# A nanobody against Lachnospiraceae Prp

This site on Prp, a ribosomal processing cysteine protease from Lachnospiraceae, runs from a helix through a loop into a strand, mixing polar groups with greasy side chains. A binder must cover the greasy parts while replacing the hydrogen bonds that any buried polar group loses to water.

Target: MIRVTVLKDQNLYREFSCIGHAGFDEYGQDIVCAAVSMLVINTINSISSFTKDAISVSSNEEEGRIVCQLPESYSDGCKLLIDSMLLGIREVSEQYGPEFITLTIKEV

Starting nanobody: QVQLVESGGGLVQAGGSLRLSCAASGRTSSIYVMAWFRQAPGKEREFVAAVTWNGSTFYADSVKGRFTISRDNAKNTVFLQMNSLKPEDTAVYYCAAGTGLFGLFRPEAYDYWGQGTQVTVSS

Predicted starting complex, target first:
Amino acid sequence: MIRVTVLKDQNLYREFSCIGHAGFDEYGQDIVCAAVSMLVINTINSISSFTKDAISVSSNEEEGRIVCQLPESYSDGCKLLIDSMLLGIREVSEQYGPEFITLTIKEV
Amino acid sequence: QVQLVESGGGLVQAGGSLRLSCAASGRTSSIYVMAWFRQAPGKEREFVAAVTWNGSTFYADSVKGRFTISRDNAKNTVFLQMNSLKPEDTAVYYCAAGTGLFGLFRPEAYDYWGQGTQVTVSS
């Protein structure tokens, strides 16, 4: 199972994280893991490549965890990229169900 | 066409600090990301930290909060400030540079490598 968590302060994204196994776990979960991991990683890479918004990212391979922290303010482009990521994650979550993926948005 | 030279390694007591430097020379305009990796005896080379052209930073969880990666204003030198060092941080530290962000946590993403500098943390 993959868990995606987004921390918001009103209308501002503060952090998003993805925790879950990549690769060789149960049949079917590898596909969902790969899809969600690519959405998250591509979004991080796109913000770093296409915007001037400096993000802070950390990772733990043993836990399959990646955490991305956003600056105090960020561009409309950064917001669009995160919204695009969440659109894809919501669709995967709806298609496969909560035993494969959960998306949680928390107010902070 | 890019050469990387590390410096700043050495022997330090647990709890101590070291600052590693990596100077890049040659055709550096294509460099998108610079990173540090480390390799302990008998282990695979592992990601430590990276910094990109826009100032975004990336860290392995095991070093976040203790290590800080930075670049100078000329962007030809990258630094790794290592605080609160532990014996498990003992390794050869390698500077790496790449032209893109794909797979930046993996050694295969990097086109250029330094010779490595030894860091030894005694208990």
């Amino acid at each position: 199972m993959i868990r995606v968590t987004v921390l918001k302060d009103q209308n501002l994204y503060r952090e998003f994280s993805c925790i879950g196994h990549a690769g060789f776990d149960e049949y079917g979960q590898d596909i969902v893991c790969a899809a969600v991991s690519m959405l998250v990683i591509n979004t991080i890479n796109s913000i770093s490549s296409f915007t001037k918004d400096a993000i802070s990212v950390s990772s733990n391979e043993e836990e399959g965890r990646i955490v991305c922290q956003l600056p105090e303010s960020y561009s409309d482009g950064c917001k669009l990229l995160i919204d695009s990521m969440l659109l894809g994650i919501r669709e995967v979550s709806e298609q496969y169900g909560p035993e494969f993926i959960t998306l949680t948005i928390k107010e902070v | 066409q890019v050469q990387l030279v590390e410096s700043g390694g050495g022997l330090v007591q647990a709890g101590g600090s070291l600052r590693l430097s990596c100077a890049a020379s040659g055709r550096t305009s294509s460099i998108y990301v610079m990173a540090w990796f480390r390799q302990a005896p008998g282990k695979e080379r592992e990601f430590v930290a990276a910094v990109t052209w826009n100032g975004s930073t990336f860290y392995a969880d095991s070093v976040k909060g203790r290590f800080t990666i930075s670049r100078d204003n000329a962007k030809n030198t990258v630094f790794l400030q290592m605080n609160s060092l532990k014996p498990e941080d003992t390794a050869v530290y390698y500077c790496a540079a790449g032209t893109g962000l794909f797979g930046l946590f993996r050694p295969e993403a990097y086109d250029y490598w330094g010779q490595g500098t030894q860091v030894t943390v005694s208990s």

All structures and binding outcomes here are computational estimates, and none has been measured. Numbering is sequential along each chain, not an antibody scheme. Each trial alters the working design, the best so far, and swaps always refer to the binder.

## Trial 1: N54W

N54 in CDR2 rests against target S48 and hydrogen-bonds to the backbone of target S48, T51 and D53. Think of N54W as a large downgrade to predicted binding. No reliable pose emerges, probably because a bulky indole cannot reproduce the small amide's bonds where the helix ends.

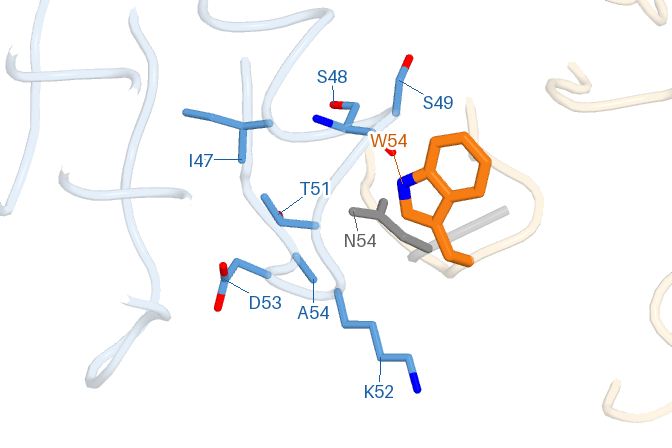
N54W overlaid on the earlier pose near target S48, T51 and D53, with the old side chain gray, the new one orange and target residues blue. Dashes in these pictures mark polar contacts in a single prediction; the text counts only contacts that most of the models share.

## Trial 2: N54Q and S56I

N54Q lengthens that amide, while S56I removes a CDR2 serine that touches target I55 and hydrogen-bonds to its backbone. Checked in silico, the pair looks like a large downgrade. The pose is uncertain; either the extra reach or the missing hydroxyl could be responsible.

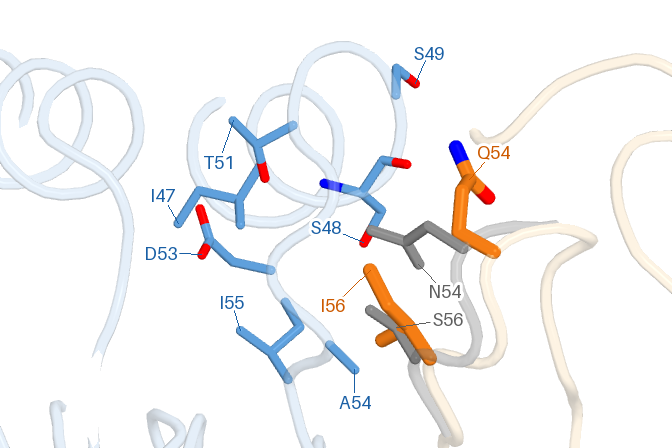
N54Q and S56I overlaid on the earlier pose near target S48, D53 and I55.

## Trial 3: N54D and F105L

N54D puts a charge on the residue bonded to the target loop, and F105L shrinks a CDR3 ring lying against target S59. Predicted verdict: a severely impaired binder. No dependable pose forms. Aspartate cannot donate hydrogen bonds as asparagine does, but the leucine may also be at fault.

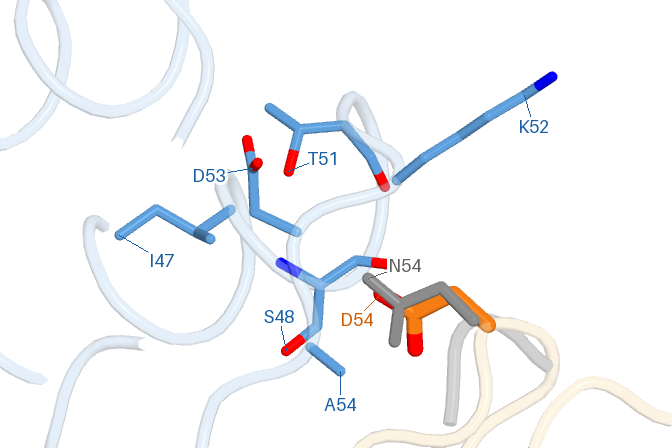
N54D overlaid on the earlier pose near target S48, T51 and D53.

## Trial 4: S29D and F102E

S29 in CDR1 has no lasting target contact, and F102 in CDR3 only grazes target N45. Think of S29D with F102E as an upgrade to predicted binding. Neither acid finds a steady partner, so contacts do not explain the gain. Both join the working design.

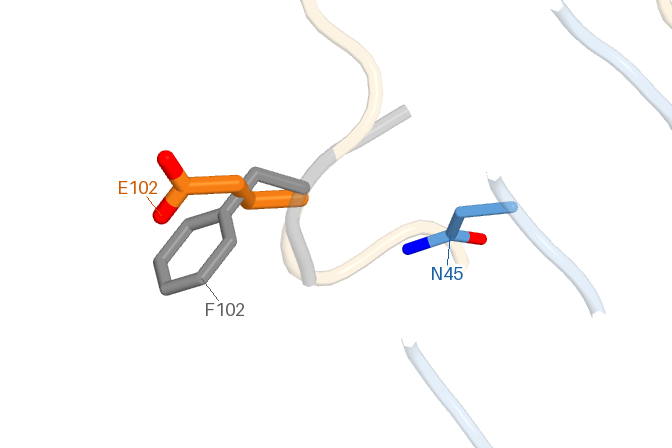
F102E beside target N45.

## Trial 5: N54F and G55R

N54 now also bonds to the backbone of target I47, and neighboring G55 brushes target A54. Checked in silico, N54F with G55R looks like a steep downgrade. The model finds no convincing placement. Phenylalanine lacks a polar side chain, and arginine may crowd the CDR2 turn.

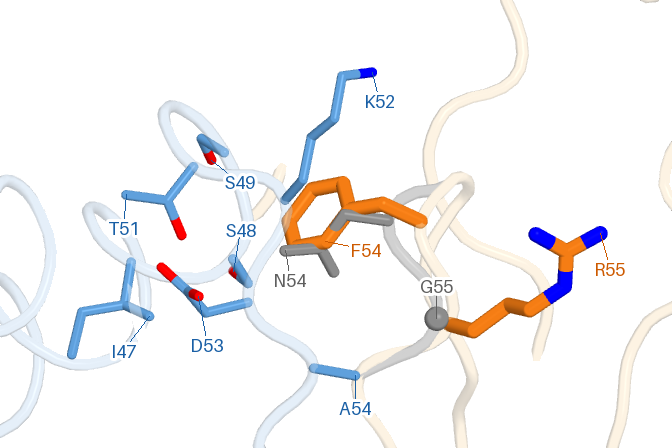
N54F and G55R overlaid on the earlier pose near target S48, D53 and A54.

## Trial 6: N54H and T57V

N54H replaces the loop-binding amide with a ring. T57V alters a residue that pairs backbones with target I55 and V57 and hydrogen-bonds to target S56. Predicted verdict: a badly impaired binder. The pose is unreliable; histidine may misplace its donor, and valine loses threonine's hydroxyl.

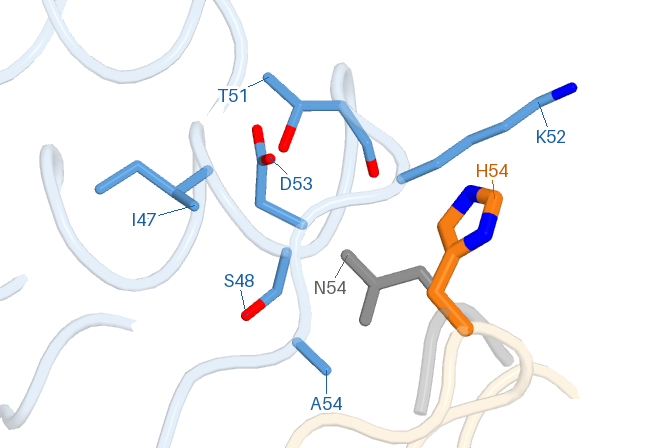
N54H near target I47, S48, T51 and D53.

## Trial 7: T52D and N54Y

T52 in CDR2 skims target S48, which N54 both touches and bonds to. Think of T52D with N54Y as a major downgrade to predicted binding. No trustworthy pose results. Tyrosine's hydroxyl probably reaches too far to substitute for the amide, though the new charge could hurt too.

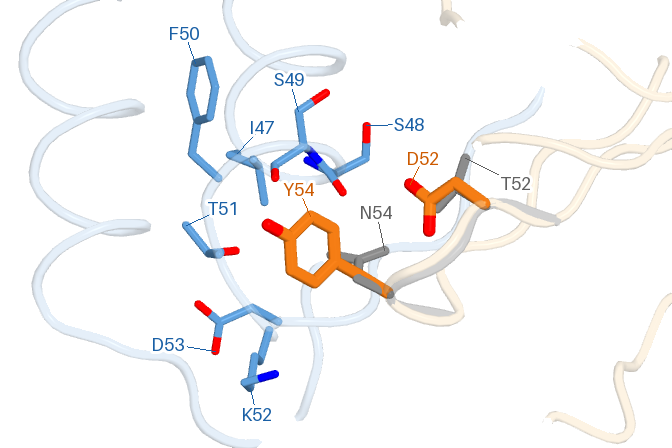
T52D and N54Y overlaid on the earlier pose near target S48, T51 and D53.

## Trial 8: F58P and R106Y

F58 in CDR2 covers target I44 and V57, bridging helix and strand, while R106 in CDR3 has no steady partner. Checked in silico, F58P with R106Y looks like a large downgrade. Docking becomes uncertain. Proline plausibly uncovers the hydrophobic patch and distorts the binder's strand, but its effect is not isolated.

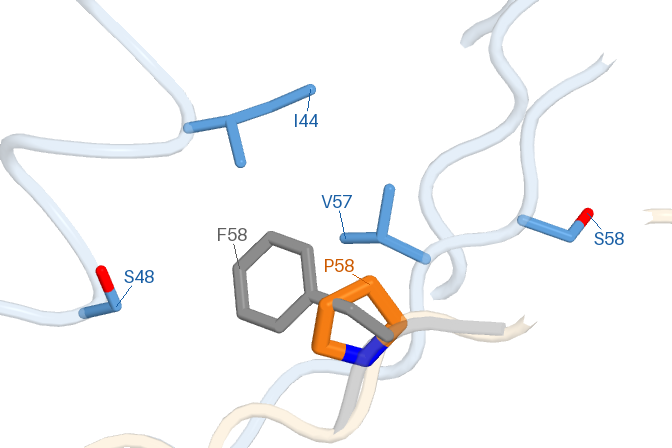
F58P overlaid on the earlier pose near target I44 and V57.

## Trial 9: T52P and N54F

T52P and N54F again change the two residues next to target S48, one grazing it and one bonded to it. Predicted verdict: a severely impaired binder. No credible pose appears. Losing the amide is the recurring suspect, and proline may also bend CDR2.

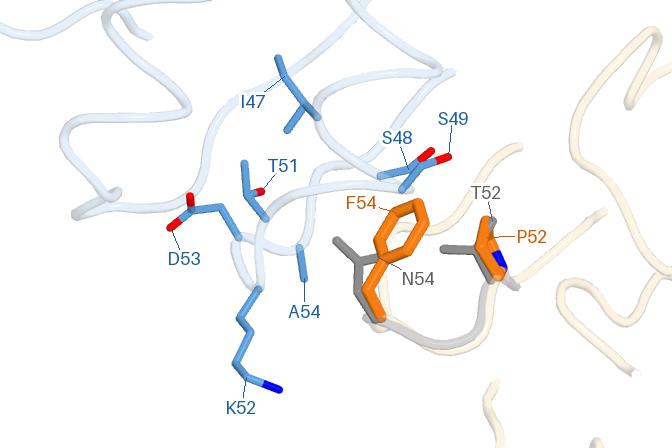
T52P and N54F overlaid on the earlier pose near target S48, T51 and D53.

## Trial 10: G103D and P107R

Neither G103 nor P107 in CDR3 holds a steady target contact. Think of G103D with P107R as an upgrade to predicted binding.

D103 now leans on target I41, while R107 has no partner. Elsewhere, binder Y32 gains a hydrogen bond to target S48, the E102 backbone bonds to target N45, and F105 reaches target V57. Replacing glycine and proline may reseat CDR3, though neither swap earns the credit alone. Both are kept.

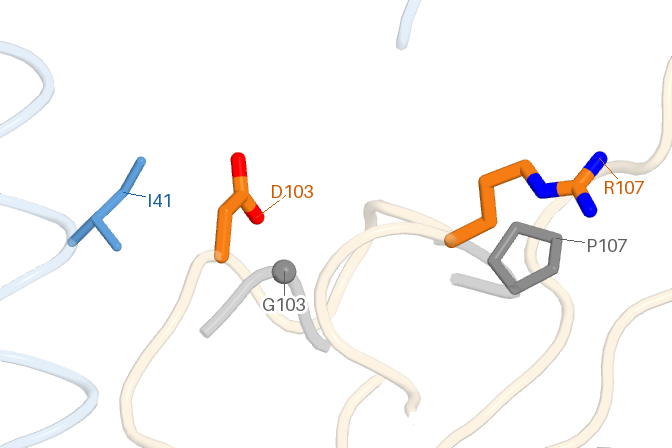
G103D and P107R, with target I41.

## Trial 11: F105L

F105 now lies across target V57, S58, S59 and I66. Checked in silico, F105L looks like a large downgrade. Leucine only brushes target S59 and I66, suggesting that this surface needs a broad, flat ring. This swap alone might therefore account for trial 3.

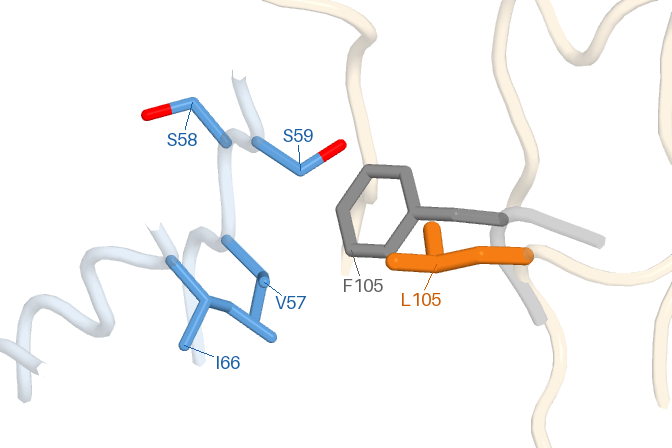
F105L beside target V57, S58, S59 and I66.

## Trial 12: T57S

T57 pairs its backbone with target I55 and V57. Predicted verdict on T57S: an equivalent binder. The pairing survives and binder T52 settles against target S48, so the methyl group seems dispensable. The working design keeps threonine.

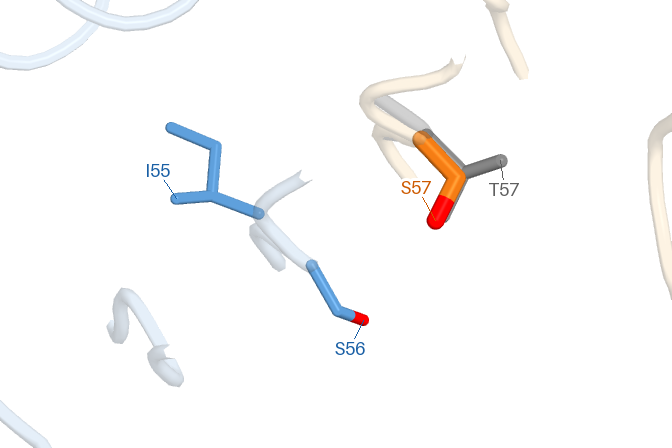
T57S beside target I55 and S56.

## Trial 13: G55L and S56W

G55 grazes target A54, and binder S56 bonds to the backbone of target I55. Think of G55L with S56W as a large downgrade to predicted binding. The complex has no dependable pose, possibly because bulky side chains keep the two backbones apart.

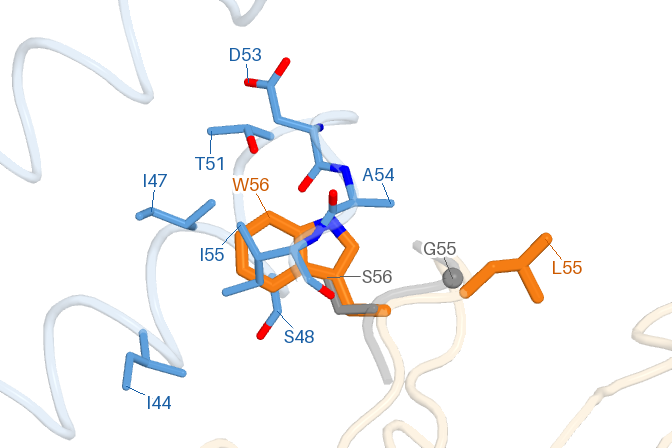
G55L and S56W overlaid on the earlier pose near target A54 and I55.

## Trial 14: S56W and L104S

S56W again replaces the serine against target I55, now alongside L104S, at a CDR3 residue that skims target N45. Checked in silico, this looks like a steep downgrade. Placement is again uncertain. The shared tryptophan is suspect, although L104 might help support its own loop.

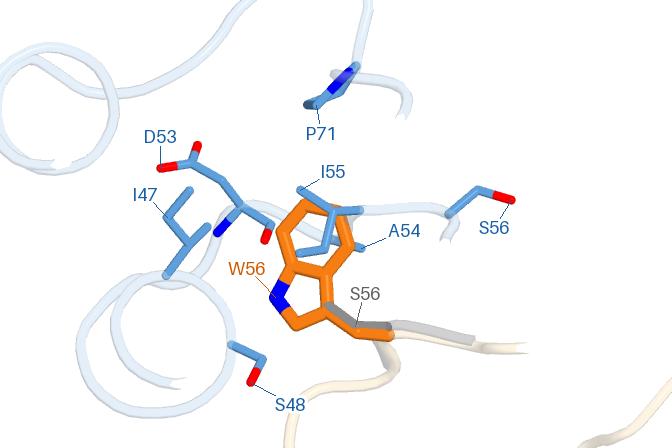
S56W overlaid on the earlier pose near target A54, I55 and S56.

## Trial 15: Y32D and F58H

Y32 in CDR1 touches and hydrogen-bonds to target S48 and S49, while F58 covers target I44 and V57. Predicted verdict on Y32D with F58H: a badly impaired binder. No reliable pose remains. Aspartate may be too short to reach the serines, and histidine too polar for the greasy patch.

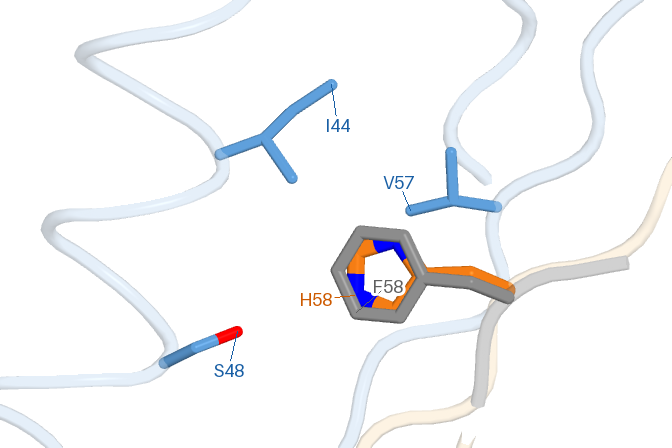
F58H beside target I44, S48 and V57.

## Trial 16: S56R and E102Y

Binder S56 bonds to target I55, and E102 uses its backbone to bond to target N45. Think of S56R with E102Y as a major downgrade to predicted binding. The pose is unresolved. Tyrosine could keep a backbone bond, so replacing the small serine seems the likelier cause.

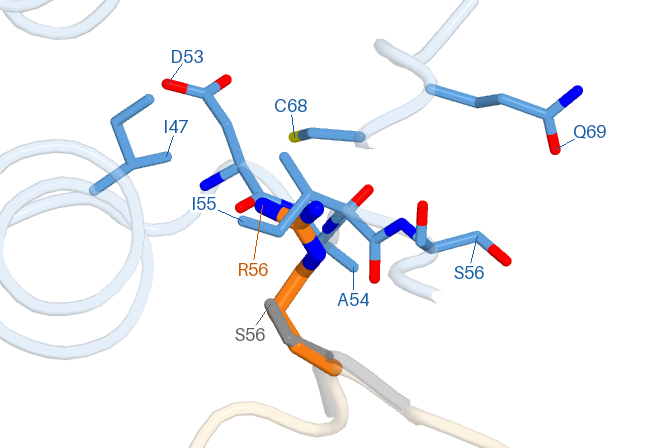
S56R overlaid on the earlier pose near target D53, A54 and I55.

## Trial 17: W53R

W53 in CDR2 originally bonded to the backbone of target S48 but now has no steady contact. Checked in silico, W53R looks like an upgrade.

Arginine has no partner either. However, binder T52 and N54 gain hydrogen bonds to target S48 and framework D61 packs against target S59, while N54 loses its bond to target I47. The benefit is probably indirect, through how CDR2 sits. R53 enters the working design.

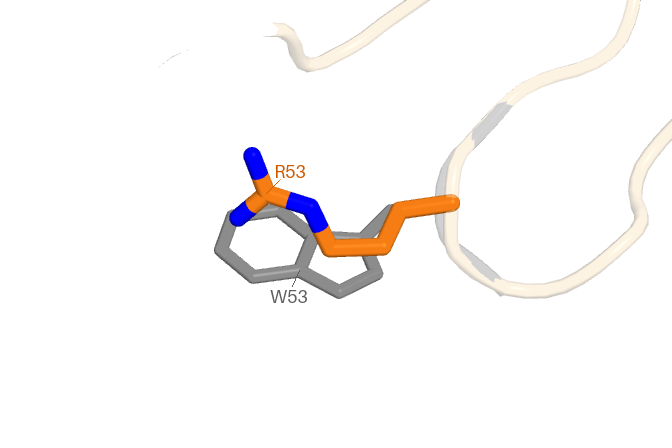
W53R, with no target residue close enough to draw.

## Trial 18: G55V

G55 makes only glancing contact with target A54. Predicted verdict on G55V: a severely impaired binder. Valine still brushes A54, but binder Y32, T52 and N54 each lose a hydrogen bond to target S48, with Y32 packing against it instead. The turn probably needs a backbone shape that glycine adopts easily, which also fits trials 5 and 13.

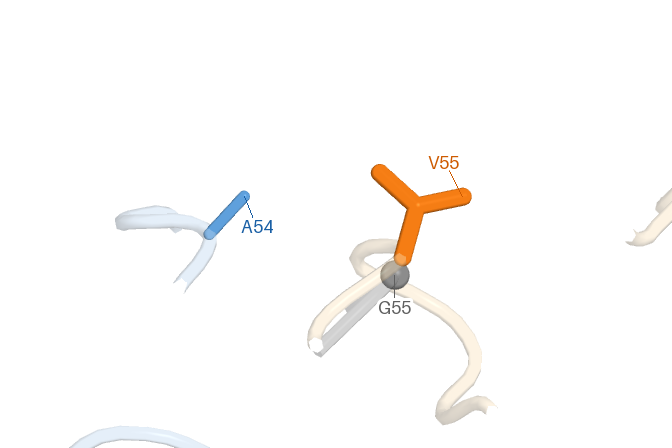
G55V beside target A54.

## Trial 19: E102F

E102 bonds to target N45 through its backbone. Think of E102F, which restores the original ring, as neutral for predicted binding. The bond persists, so the side chain seems to matter little here, and trial 4's gain need not have come from glutamate. The working design keeps E102.

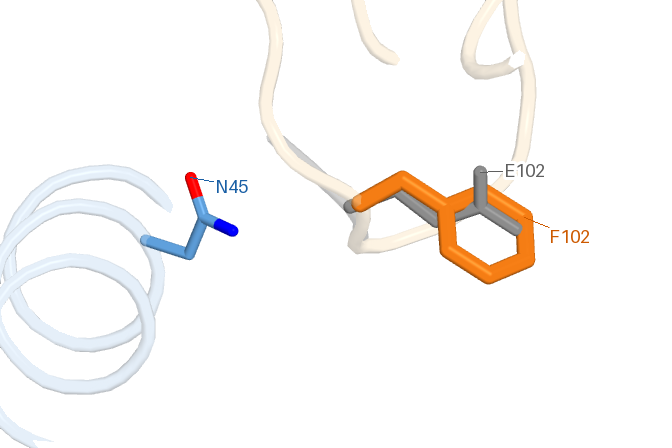
E102F beside target N45.

## What this target wants

The best design comes from trial 17 and carries S29D, W53R, F102E, G103D and P107R. Its modelled interface is confident, and its predicted binding is far better than the starting nanobody's.

Final sequence: QVQLVESGGGLVQAGGSLRLSCAASGRTDSIYVMAWFRQAPGKEREFVAAVTRNGSTFYADSVKGRFTISRDNAKNTVFLQMNSLKPEDTAVYYCAAGTGLEDLFRREAYDYWGQGTQVTVSS

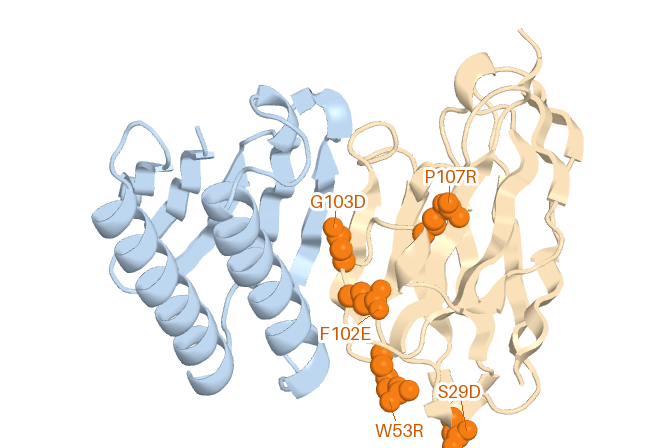
The final complex, with the target pale blue, the binder pale orange and side chains that differ from the start as orange spheres.

The predictions favor a binder that pairs backbones with the target strand through T57 and Y59, with threonine or serine at 57. Framework D61 and K64 extend that contact at target S58, and D61 forms a salt bridge with target R65.

They favor a compact CDR2 turn: an amide at N54 for the target's backbone, glycine at 55 and a small hydroxyl at S56. Binder Y32 and T52 add hydrogen bonds to target S48. Aromatic rings suit the flanking surfaces, with F58 over target I44 and V57, and F105 across the strand to target I66.

Avoid bulk at binder positions 54 to 56 and a smaller side chain at 105. Only G55 and F105 have single swaps behind that advice; the case for Y32, N54, S56 and F58 rests on paired swaps and modelled contacts. The predicted gains come from charged residues placed where the binder had little or no target contact, apparently without new salt bridges.